Student: How does a small protein grip a surface that is greasy in one place and charged in the next? The target here is an integrase/recombinase from Rhodococcus opacus, possibly one domain of it. Its site mixes aromatic and aliphatic side chains with acids on one side and arginines on another. The binder is a 63-residue minibinder of three helices.
Target sequence: MVTVSELVSALDAELVRLGDKPSTMVWYRGCWRRLERFFASRGVQEFSVNLAMEWVDQACGGFFAKEQAGTLKPTDVYLFRVAQMLDDFAVHGAVLRRYSRTVDRLTTDQAGIVARFRAWLRAAGCAASTVRTYDTVSGAPPRV
Starting binder sequence: MSEEELKIIFKSFKRNVNIVRNSGKVSEKERQFALSRIDMIIGEVSKYLSSEDFYEFIEKAEQ

Predicted complex (target, then binder):
Amino acid sequence: MVTVSELVSALDAELVRLGDKPSTMVWYRGCWRRLERFFASRGVQEFSVNLAMEWVDQACGGFFAKEQAGTLKPTDVYLFRVAQMLDDFAVHGAVLRRYSRTVDRLTTDQAGIVARFRAWLRAAGCAASTVRTYDTVSGAPPRV
Amino acid sequence: MSEEELKIIFKSFKRNVNIVRNSGKVSEKERQFALSRIDMIIGEVSKYLSSEDFYEFIEKAEQ
């Protein structure tokens, strides 16, 4: 268990130790301040990645809607990275800086692998929530 | 990307895969967050891994 304030302070110190540029640190500190205010507005002191992702969703004006519509901008992804970096640091003690949207960079071979993998993930959700839908909606084609 | 960084990324990836696969115990919003984290990790590792290593990375998460 760690408070968001403690986590931010520890990550700040680690990024300084790793030599991040002052301008980069200014940007991170601005983002963290906004995230800390969001946690405070919810009366929550303990860090959780789920609440941090709610902050991302609000700060981006609908991150998940944009993701589903394919309209995410680089700045949206940067905020997602801020939240994910905090979680990675809390859980693993490591700074992971690089996250990218899959739709921007996949080769044809990689896209095929990802399509199969996403079908595998969906099948699990299908078993838990969608099986009854097929039973209820007779003759309807399955959704992808 | 170093071997050590890749191991930590894989642990993060697998954690989120497990959240999605255990969807009956998490809210739909938590599931969507995990799916988005999965997607972002895929995007990043796809830049650095050969198709063969990328396949192995994904396949290991299915185990």
């Amino acid at each position: 268990m760690v408070t968001v304030s403690e986590l931010v302070s520890a990550l700040d110190a680690e990024l300084v130790r790793l030599g991040d540029k002052p301008s980069t640190m200014v940007w991170y500190r601005g983002c963290w301040r906004r995230l800390e205010r969001f946690f405070a507005s919810r009366g929550v002191q303990e860090f959780s990645v789920n609440l941090a992702m709610e902050w991302v969703d609000q700060a981006c004006g609908g991150f998940f809607a944009k993701e589903q519509a394919g309209t995410l901008k680089p700045t949206d992804v940067y905020l997602f990275r801020v939240a994910q970096m905090l979680d990675d640091f809390a859980v693993h003690g490591a700074v992971l800086r690089r996250y990218s949207r899959t739709v921007d960079r996949l080769t044809t071979d990689q896209a095929g692998i990802v399509a199969r993998f996403r079908a595998w993930l969906r099948a699990a959700g299908c078993a838990a929530s969608t099986v009854r839908t097929y039973d209820t909606v007779s003759g309807a084609p399955p959704r992808v | 990307m170093s071997e050590e960084e890749l191991k930590i990324i894989f642990k993060s990836f697998k954690r989120n895969v497990n959240i999605v696969r255990n969807s009956g115990k998490v809210s739909e919003k938590e599931r969507q967050f995990a799916l988005s984290r999965i997607d972002m990790i895929i995007g990043e590792v796809s830049k650095y891994l050969s198709s063969e290593d990328f396949y192995e990375f994904i396949e290991k998460a299915e185990q």

Tutor: Greasy patches call for side chains that can bury themselves, while the charged ones call for partners of opposite sign. In the starting model, the binder's F33 and F54 pack on the target, while its R15 pairs with the target's D87. Everything said here about structure and binding is inferred by computation, not observed.

Student: Take E5→D/F54→P first. E5, in helix 1, only grazes the target's L96. F54, in helix 3, packs on the target's Q110, I113 and V114. What happens?

Tutor: Predicted binding is far weaker, so the starting design stays. The model settles on no trustworthy arrangement, leaving no new contacts to read. One inference is that proline cannot replace the aromatic surface that F54 offers I113 and V114, but the two mutations were not separated.

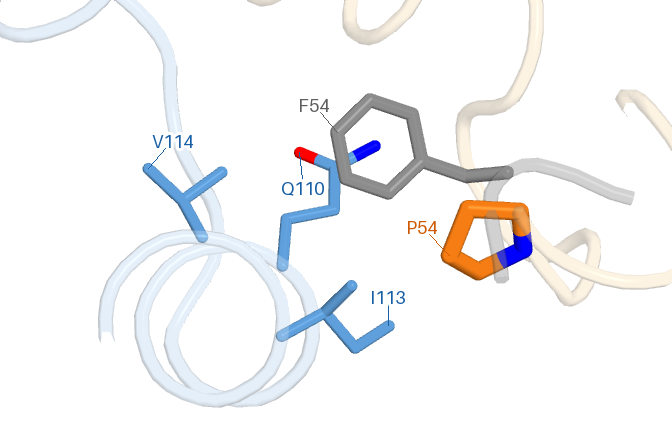
Close-up of F54→P, with the old side chain gray, the new one orange and the target's Q110, I113 and V114 blue; the variant is laid onto the earlier design's pose. Dashes in these pictures mark polar contacts in a single prediction; the text counts only contacts that most of the models share.

Student: Next, R15→K/S46→I, again on the starting design. R15, in helix 1, forms a salt bridge with the target's D87 and packs on its V91. At S46, in helix 2, the binder's backbone hydrogen-bonds to the target's Q110.

Tutor: The calculation disfavors this pair, and it is dropped. K15 keeps the salt bridge to D87 but loses V91. I46 packs on the target's L106 and Q110, without the backbone hydrogen bond. Perhaps the new greasy contact does not repay what is lost, which includes S12's hydrogen bond to the target's D88.

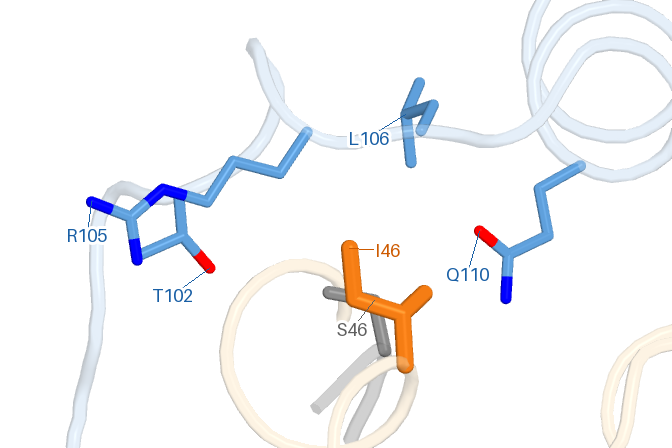
Close-up of S46→I with the target's T102, R105, L106 and Q110.

Student: What about R21→E/E30→S/R31→L/K47→L? R21, in helix 1, packs on the target's W120, L121 and A124 and hydrogen-bonds to W120's backbone. In helix 2, E30 hydrogen-bonds to the target's N50, R31 lightly touches L121 and G125, and K47 hydrogen-bonds to S100.

Tutor: Computed binding goes down, so the starting design still stands. E21 reaches only W120, and S30 keeps its hydrogen bond to N50, but L31 and L47 hold nothing steadily. The likely cost is polar anchoring, as leucine cannot replace K47's hydrogen bond. Four changes at once hide each one's share.

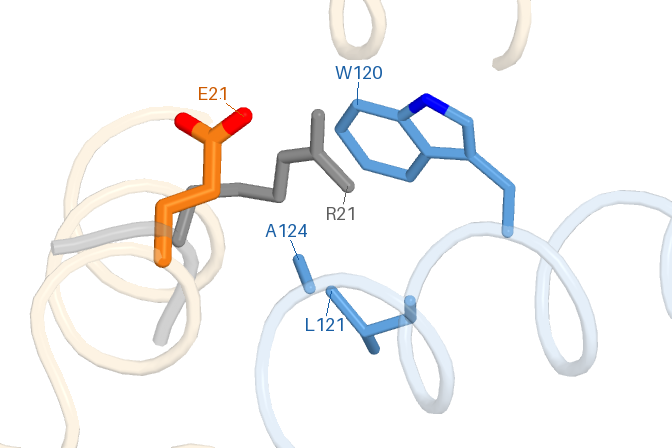
Close-up of R21→E with the target's W120, L121 and A124.

Student: Now N16→H/F33→Y/L35→K/S36→I. N16, in helix 1, has no steady contact. In helix 2, F33 packs on the target's N50, M53, E54 and F64, L35 brushes L121, and S36 packs on F64 and F80 while hydrogen-bonding to E67.

Tutor: Predicted binding is stronger, and all four mutations are carried forward. Y33 now packs on V49, M53, F80 and D87 of the target and hydrogen-bonds to D87. I36 packs on F64, E67 and F80. H16 barely meets D87, and K35 points at nothing steady. A greasy side chain at 36 plausibly suits the two phenylalanines, though no single mutation can claim the gain.

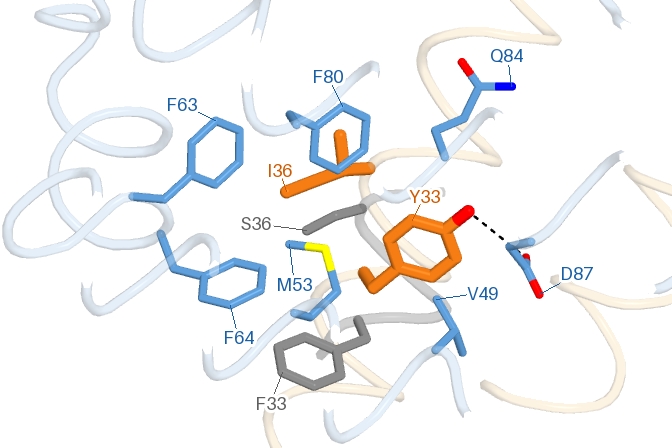
Close-up of F33→Y/S36→I with the target's V49, M53, F63, F64, F80, Q84 and D87.

Student: On that new best design, consider R37→L/I58→W. R37, in helix 2, packs on the target's F80 and Q84 and forms a salt bridge with D88. I58, in helix 3, packs on I113 and F117.

Tutor: This is predicted to impair binding severely, and it is rejected. L37 still packs on F80 and Q84 and adds Y99, while W58 trades I113 for W120. The whole binder also shifts on the target. Leucine has no charge to offer D88, which may be part of the problem.

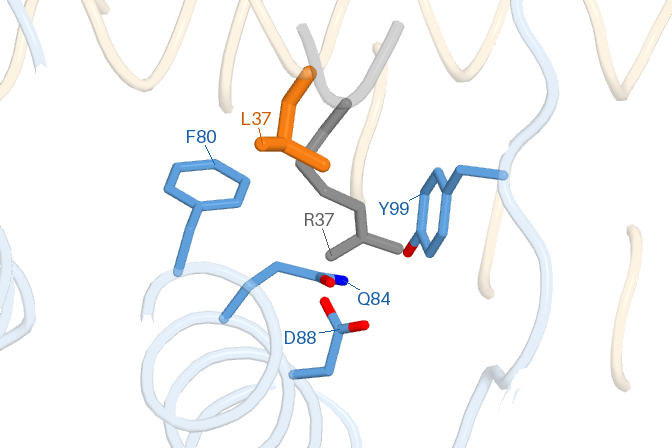
Close-up of R37→L with the target's F80, Q84, D88 and Y99.

Student: S12→I stands alone. S12, in helix 1, packs on the target's H92. Does a greasy side chain belong beside an acid such as D88?

Tutor: It is favored by the calculation, and I12 joins the best design so far. I12 packs on the target's D88, H92 and L96, and nearby R15 gains a hydrogen bond to H92. The larger greasy surface probably suits L96. With only one mutation made, the predicted gain belongs to it.

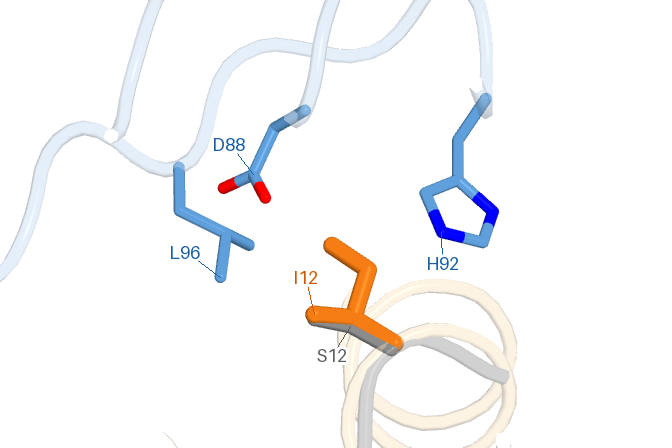
Close-up of S12→I with the target's D88, H92 and L96.

Student: Then Y33→E/F54→A. Y33 now packs on the target's V49, M53 and F80, and F54 still packs on Q110, I113 and V114.

Tutor: Computed binding drops sharply, and the best design so far is unchanged. No reliable pose emerges, so the new contacts are unknown. A charged side chain is a poor match for V49, M53 and F80, and alanine offers little surface at 54. Either could be to blame.

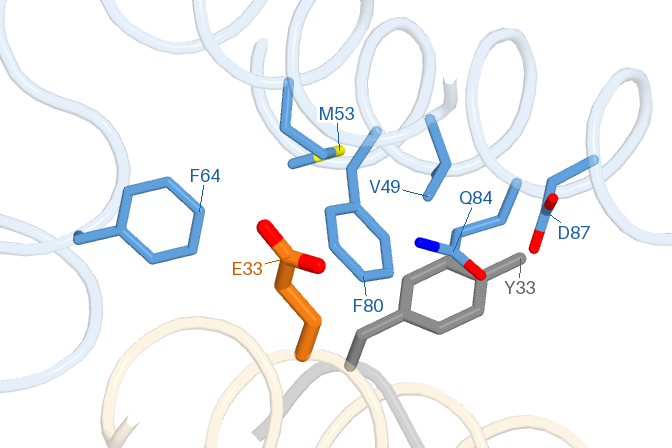
Close-up of Y33→E with the target's V49, M53, F64, F80, Q84 and D87.

Student: R15→K/R21→H/E30→D/R37→K looks conservative. R15 pairs with the target's D87 and D88, packs on V91 and H92, and hydrogen-bonds to H92. R21 packs on W120 and A124, E30 hydrogen-bonds to N50, and R37 packs on F80 and Q84 and pairs with D88.

Tutor: Even so, predicted binding is much weaker, and the set is discarded. K15 only grazes D87 and V91, and D30 only grazes N50. H21 keeps W120 and A124. K37 keeps its D88 salt bridge and gains a hydrogen bond to Q84, but loses F80. Lysine's smaller polar head may explain K15's poorer hold, though the mutations came together.

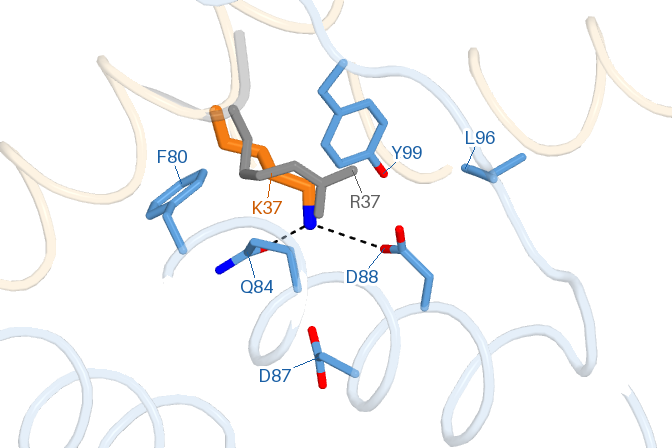
Close-up of R37→K with the target's F80, Q84, D87, D88, L96 and Y99.

Student: Try I12→Q/Y33→F. I12 packs on the target's D88, H92 and L96, and Y33 on V49, M53 and F80.

Tutor: The calculation disfavors it, and the best design so far is kept. Q12 hydrogen-bonds to D88 and still packs on H92, but loses L96. F33 actually packs more widely, adding Q84 and D87. The polar amide's poor fit with greasy L96 is one possible reason.

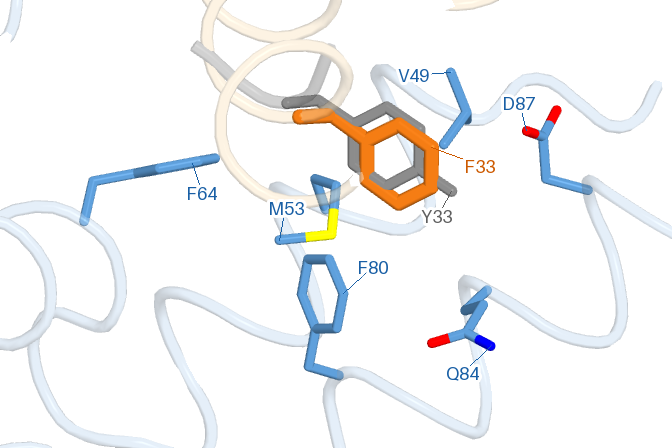
Close-up of Y33→F with the target's V49, M53, F64, F80, Q84 and D87.

Student: E44→Q/E62→K changes charge at two places. E44, in helix 2, packs on the target's R98 and S100. E62, in helix 3, forms a salt bridge with R116 and packs on F117 and W120.

Tutor: Predicted binding is essentially unchanged, so the pair is not adopted. Q44 hydrogen-bonds to R98's backbone and packs on S100. K62 gives up the R116 salt bridge but still packs on F117 and W120. That retained packing may soften the loss of opposite charge.

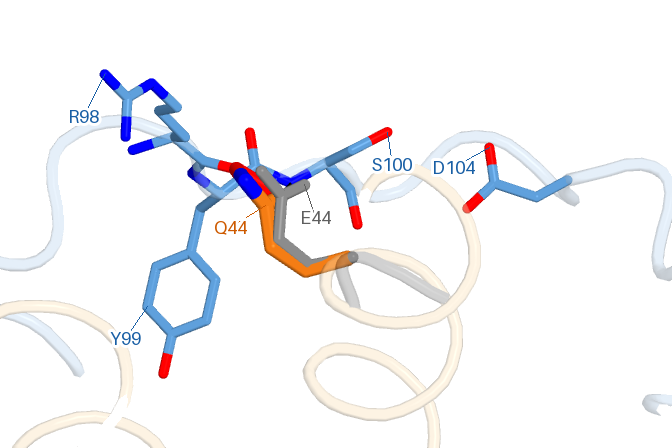
Close-up of E44→Q with the target's R98, Y99, S100 and D104.

Student: And I12→K/E62→A? I12 covers the target's D88, H92 and L96, while E62 has the R116 salt bridge and its packing on F117 and W120.

Tutor: This is predicted to impair binding greatly, and it goes no further. K12 keeps all three contacts, pairs with D88 and hydrogen-bonds to Y99. A62 keeps only W120. The contacts at 12 look good on paper and do not explain the size of the drop. Alanine's small size may cost something at 62.

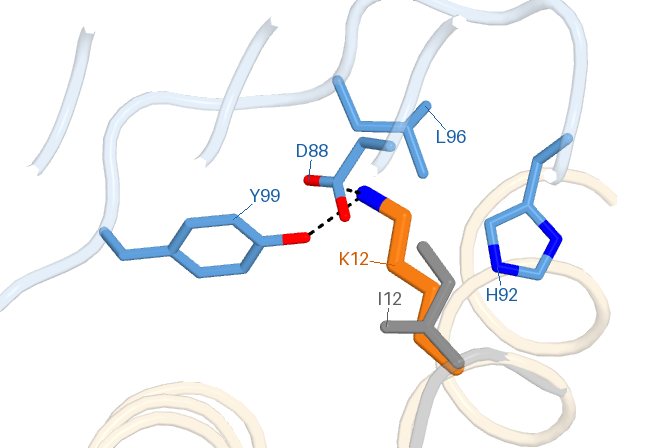
Close-up of I12→K with the target's D88, H92, L96 and Y99.

Student: E5→F/R15→Q/K35→Y/I36→F adds aromatics. E5 now forms a salt bridge with the target's R98, and R15 pairs with D87 and D88 and also holds V91 and H92. K35 has no steady partner, and I36 packs on F64, E67 and F80.

Tutor: Computed binding goes down, and the best design so far survives. F5 packs on L96, Y35 on L121, and F36 on F63, E67, L72 and F80. Q15 keeps just a hydrogen bond to H92. The new aromatic contacts probably fail to offset the lost pairings with R98, D87 and D88.

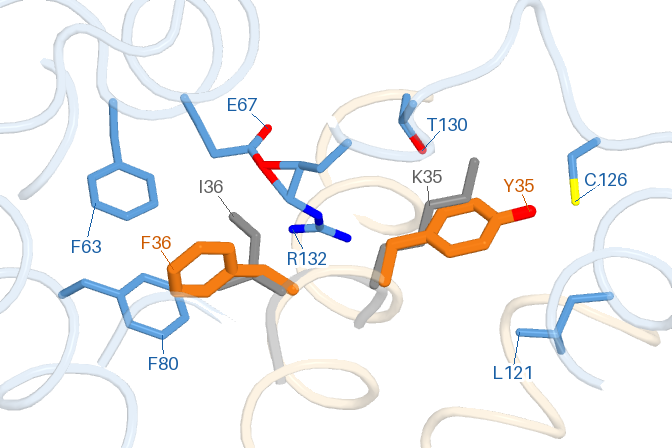
Close-up of K35→Y/I36→F with the target's F63, E67, F80, L121, C126, T130 and R132.

Student: M40→F is another single mutation. M40, in helix 2, packs on the target's F80 and Y99.

Tutor: The prediction barely distinguishes the two, and M40 is retained. F40 packs on V77, F80, S100 and R101. Both side chains are large and greasy, which may be why the exchange is close to neutral.

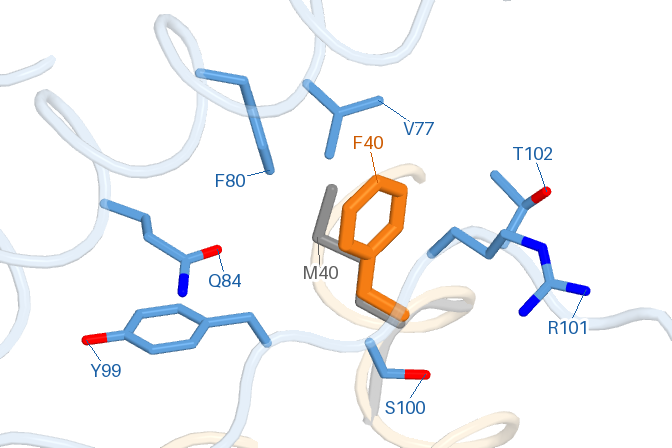
Close-up of M40→F with the target's V77, F80, Q84, Y99, S100, R101 and T102.

Student: What does K11→Y/I42→H do? K11, in helix 1, lightly touches the target's H92, and I42, in helix 2, packs on F117.

Tutor: Predicted binding is far weaker, and neither mutation is kept. Y11 packs on H92, but H42 finds no steady partner, and the binder moves to a shifted pose. Polar histidine is probably a poor substitute for isoleucine against F117, though K11→Y may share the blame.

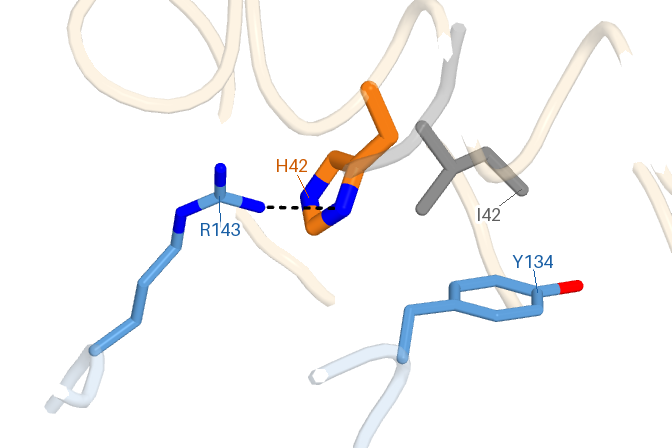
Close-up of I42→H with the target's Y134 and R143, the old binder laid onto the new pose.

Student: F13→E/R37→Y comes next. F13, in helix 1, packs on the target's F117. R37 packs on F80 and Q84 and pairs with D88.

Tutor: It is strongly disfavored by the calculation, so the best design so far remains. The model offers no dependable pose, hence no new contacts. Glutamate would put charge against greasy F117, and tyrosine lacks the positive charge that D88 attracts. Those are inferences, and the two effects cannot be split.

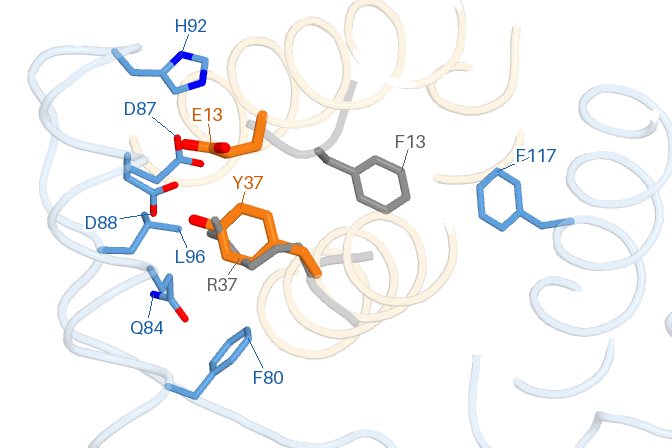
Close-up of F13→E/R37→Y with the target's F80, Q84, D87, D88, H92, L96 and F117, the variant laid onto the earlier design's pose.

Student: I9→L/S23→E/Y33→F/E44→D is a gentler mix. I9 packs on the target's L96, S23, in a loop, hydrogen-bonds to G125's backbone, Y33 packs on V49, M53 and F80, and E44 packs on R98 and S100.

Tutor: Predicted binding is weaker, and the set is left behind. L9 keeps L96, F33 adds Q84 and D87, and D44 gains a salt bridge with R98 and a hydrogen bond to S100. E23 holds nothing steadily, and E5 loses its salt bridge with R98. Those losses may outweigh the gains, but the contacts give no clear verdict.

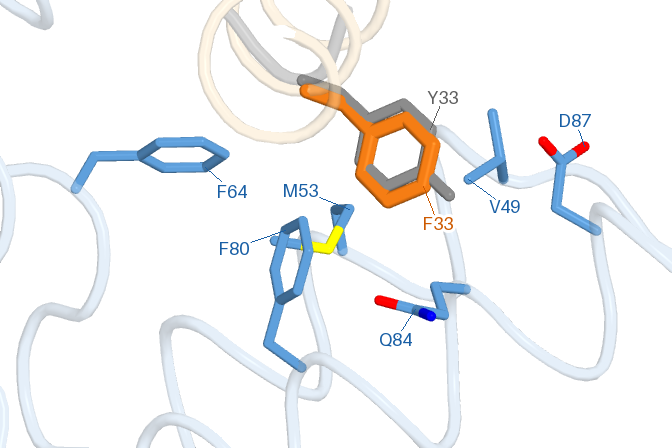
Close-up of Y33→F with the target's V49, M53, F64, F80, Q84 and D87.

Student: Now E30→Y/M40→F/E44→K/F54→W. E30 hydrogen-bonds to the target's N50, M40 packs on F80 and Y99, E44 on R98 and S100, and F54 on Q110, I113 and V114.

Tutor: Computed binding falls, and the best design so far holds its place. Y30 packs on V49 and N50, F40 keeps only Y99, and W54 keeps all of F54's contacts. K44 hydrogen-bonds to R97's backbone. It also brings positive charge near R97 and R98, a plausible handicap, and E5's salt bridge with R98 is gone.

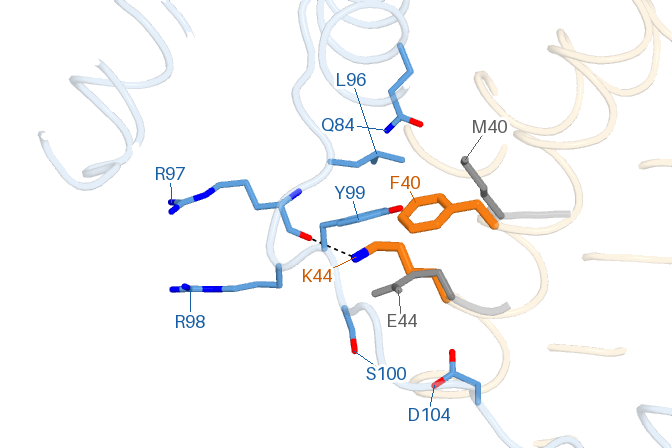
Close-up of M40→F/E44→K with the target's Q84, L96, R97, R98, Y99, S100 and D104.

Student: S27→P/K29→R sits where helix 2 begins. S27, in the loop, just reaches the target's N50, and K29, in the helix, just reaches F64.

Tutor: This pair is predicted to improve binding, and both mutations are carried forward. P27 packs on N50. R29 forms a salt bridge with E54, hydrogen-bonds to N50's side chain and backbone, and packs on M53 and F64. The opposite charges of R29 and E54 offer a likely reason, though proline's share is unknown. E30 loses its hydrogen bond to N50 along the way.

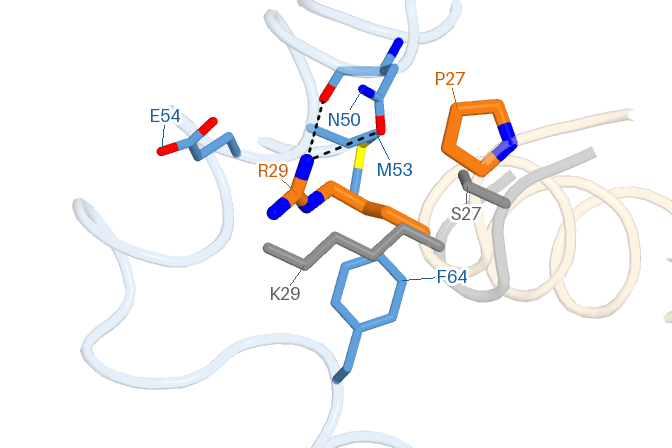
Close-up of S27→P/K29→R with the target's N50, M53, E54 and F64.

Student: Which design is the overall best, then?

Tutor: It is this last one, carrying H16, Y33, K35, I36, I12, P27 and R29. Its predicted binding is far stronger than the starting design's.
Final binder sequence: MSEEELKIIFKIFKRHVNIVRNSGKVPERERQYAKIRIDMIIGEVSKYLSSEDFYEFIEKAEQ

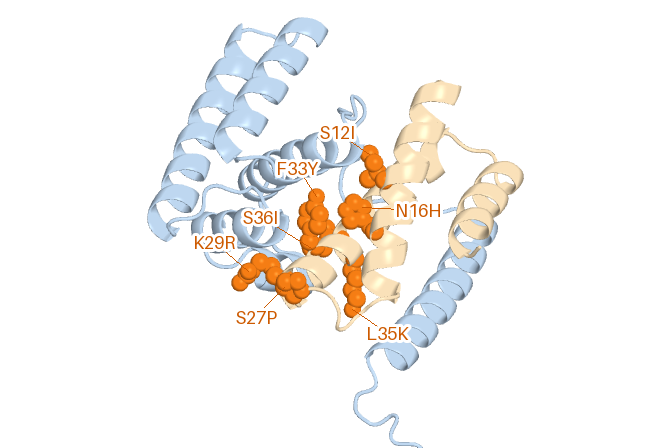
The whole final complex, target pale blue and binder pale orange, with the side chains that differ from the start as orange spheres.

Student: So what does this target want from a binder?

Tutor: The predictions favor greasy side chains facing its greasy patches. Isoleucine at 12, against L96 and H92, has the clearest support, since it was tested alone. I36 against F64 and F80, and Y33 against V49, M53 and F80, came in a favorable group. F13 and I42 against F117, and F54 against I113 and V114, look worth keeping, because every set that replaced them did worse.

The predictions also favor arginine facing the acids: R15 toward D87 and D88, R37 toward D88, and R29 toward E54. Lysine at 15 or 37 appeared only in weaker sets, even where a salt bridge survived. E5 opposite R98 seems useful too. Position 40 accepts methionine or phenylalanine about equally, and losing the salt bridge at 62 cost little when lysine kept the packing.

What to avoid is charge against the greasy patches, lost positive charge beside D87 and D88, and trust in contact counts alone, since K12 gained contacts in a design that fared far worse. Most of these mutations were tested in groups, so single changes at 15, 33, 37 and 54 would teach the most.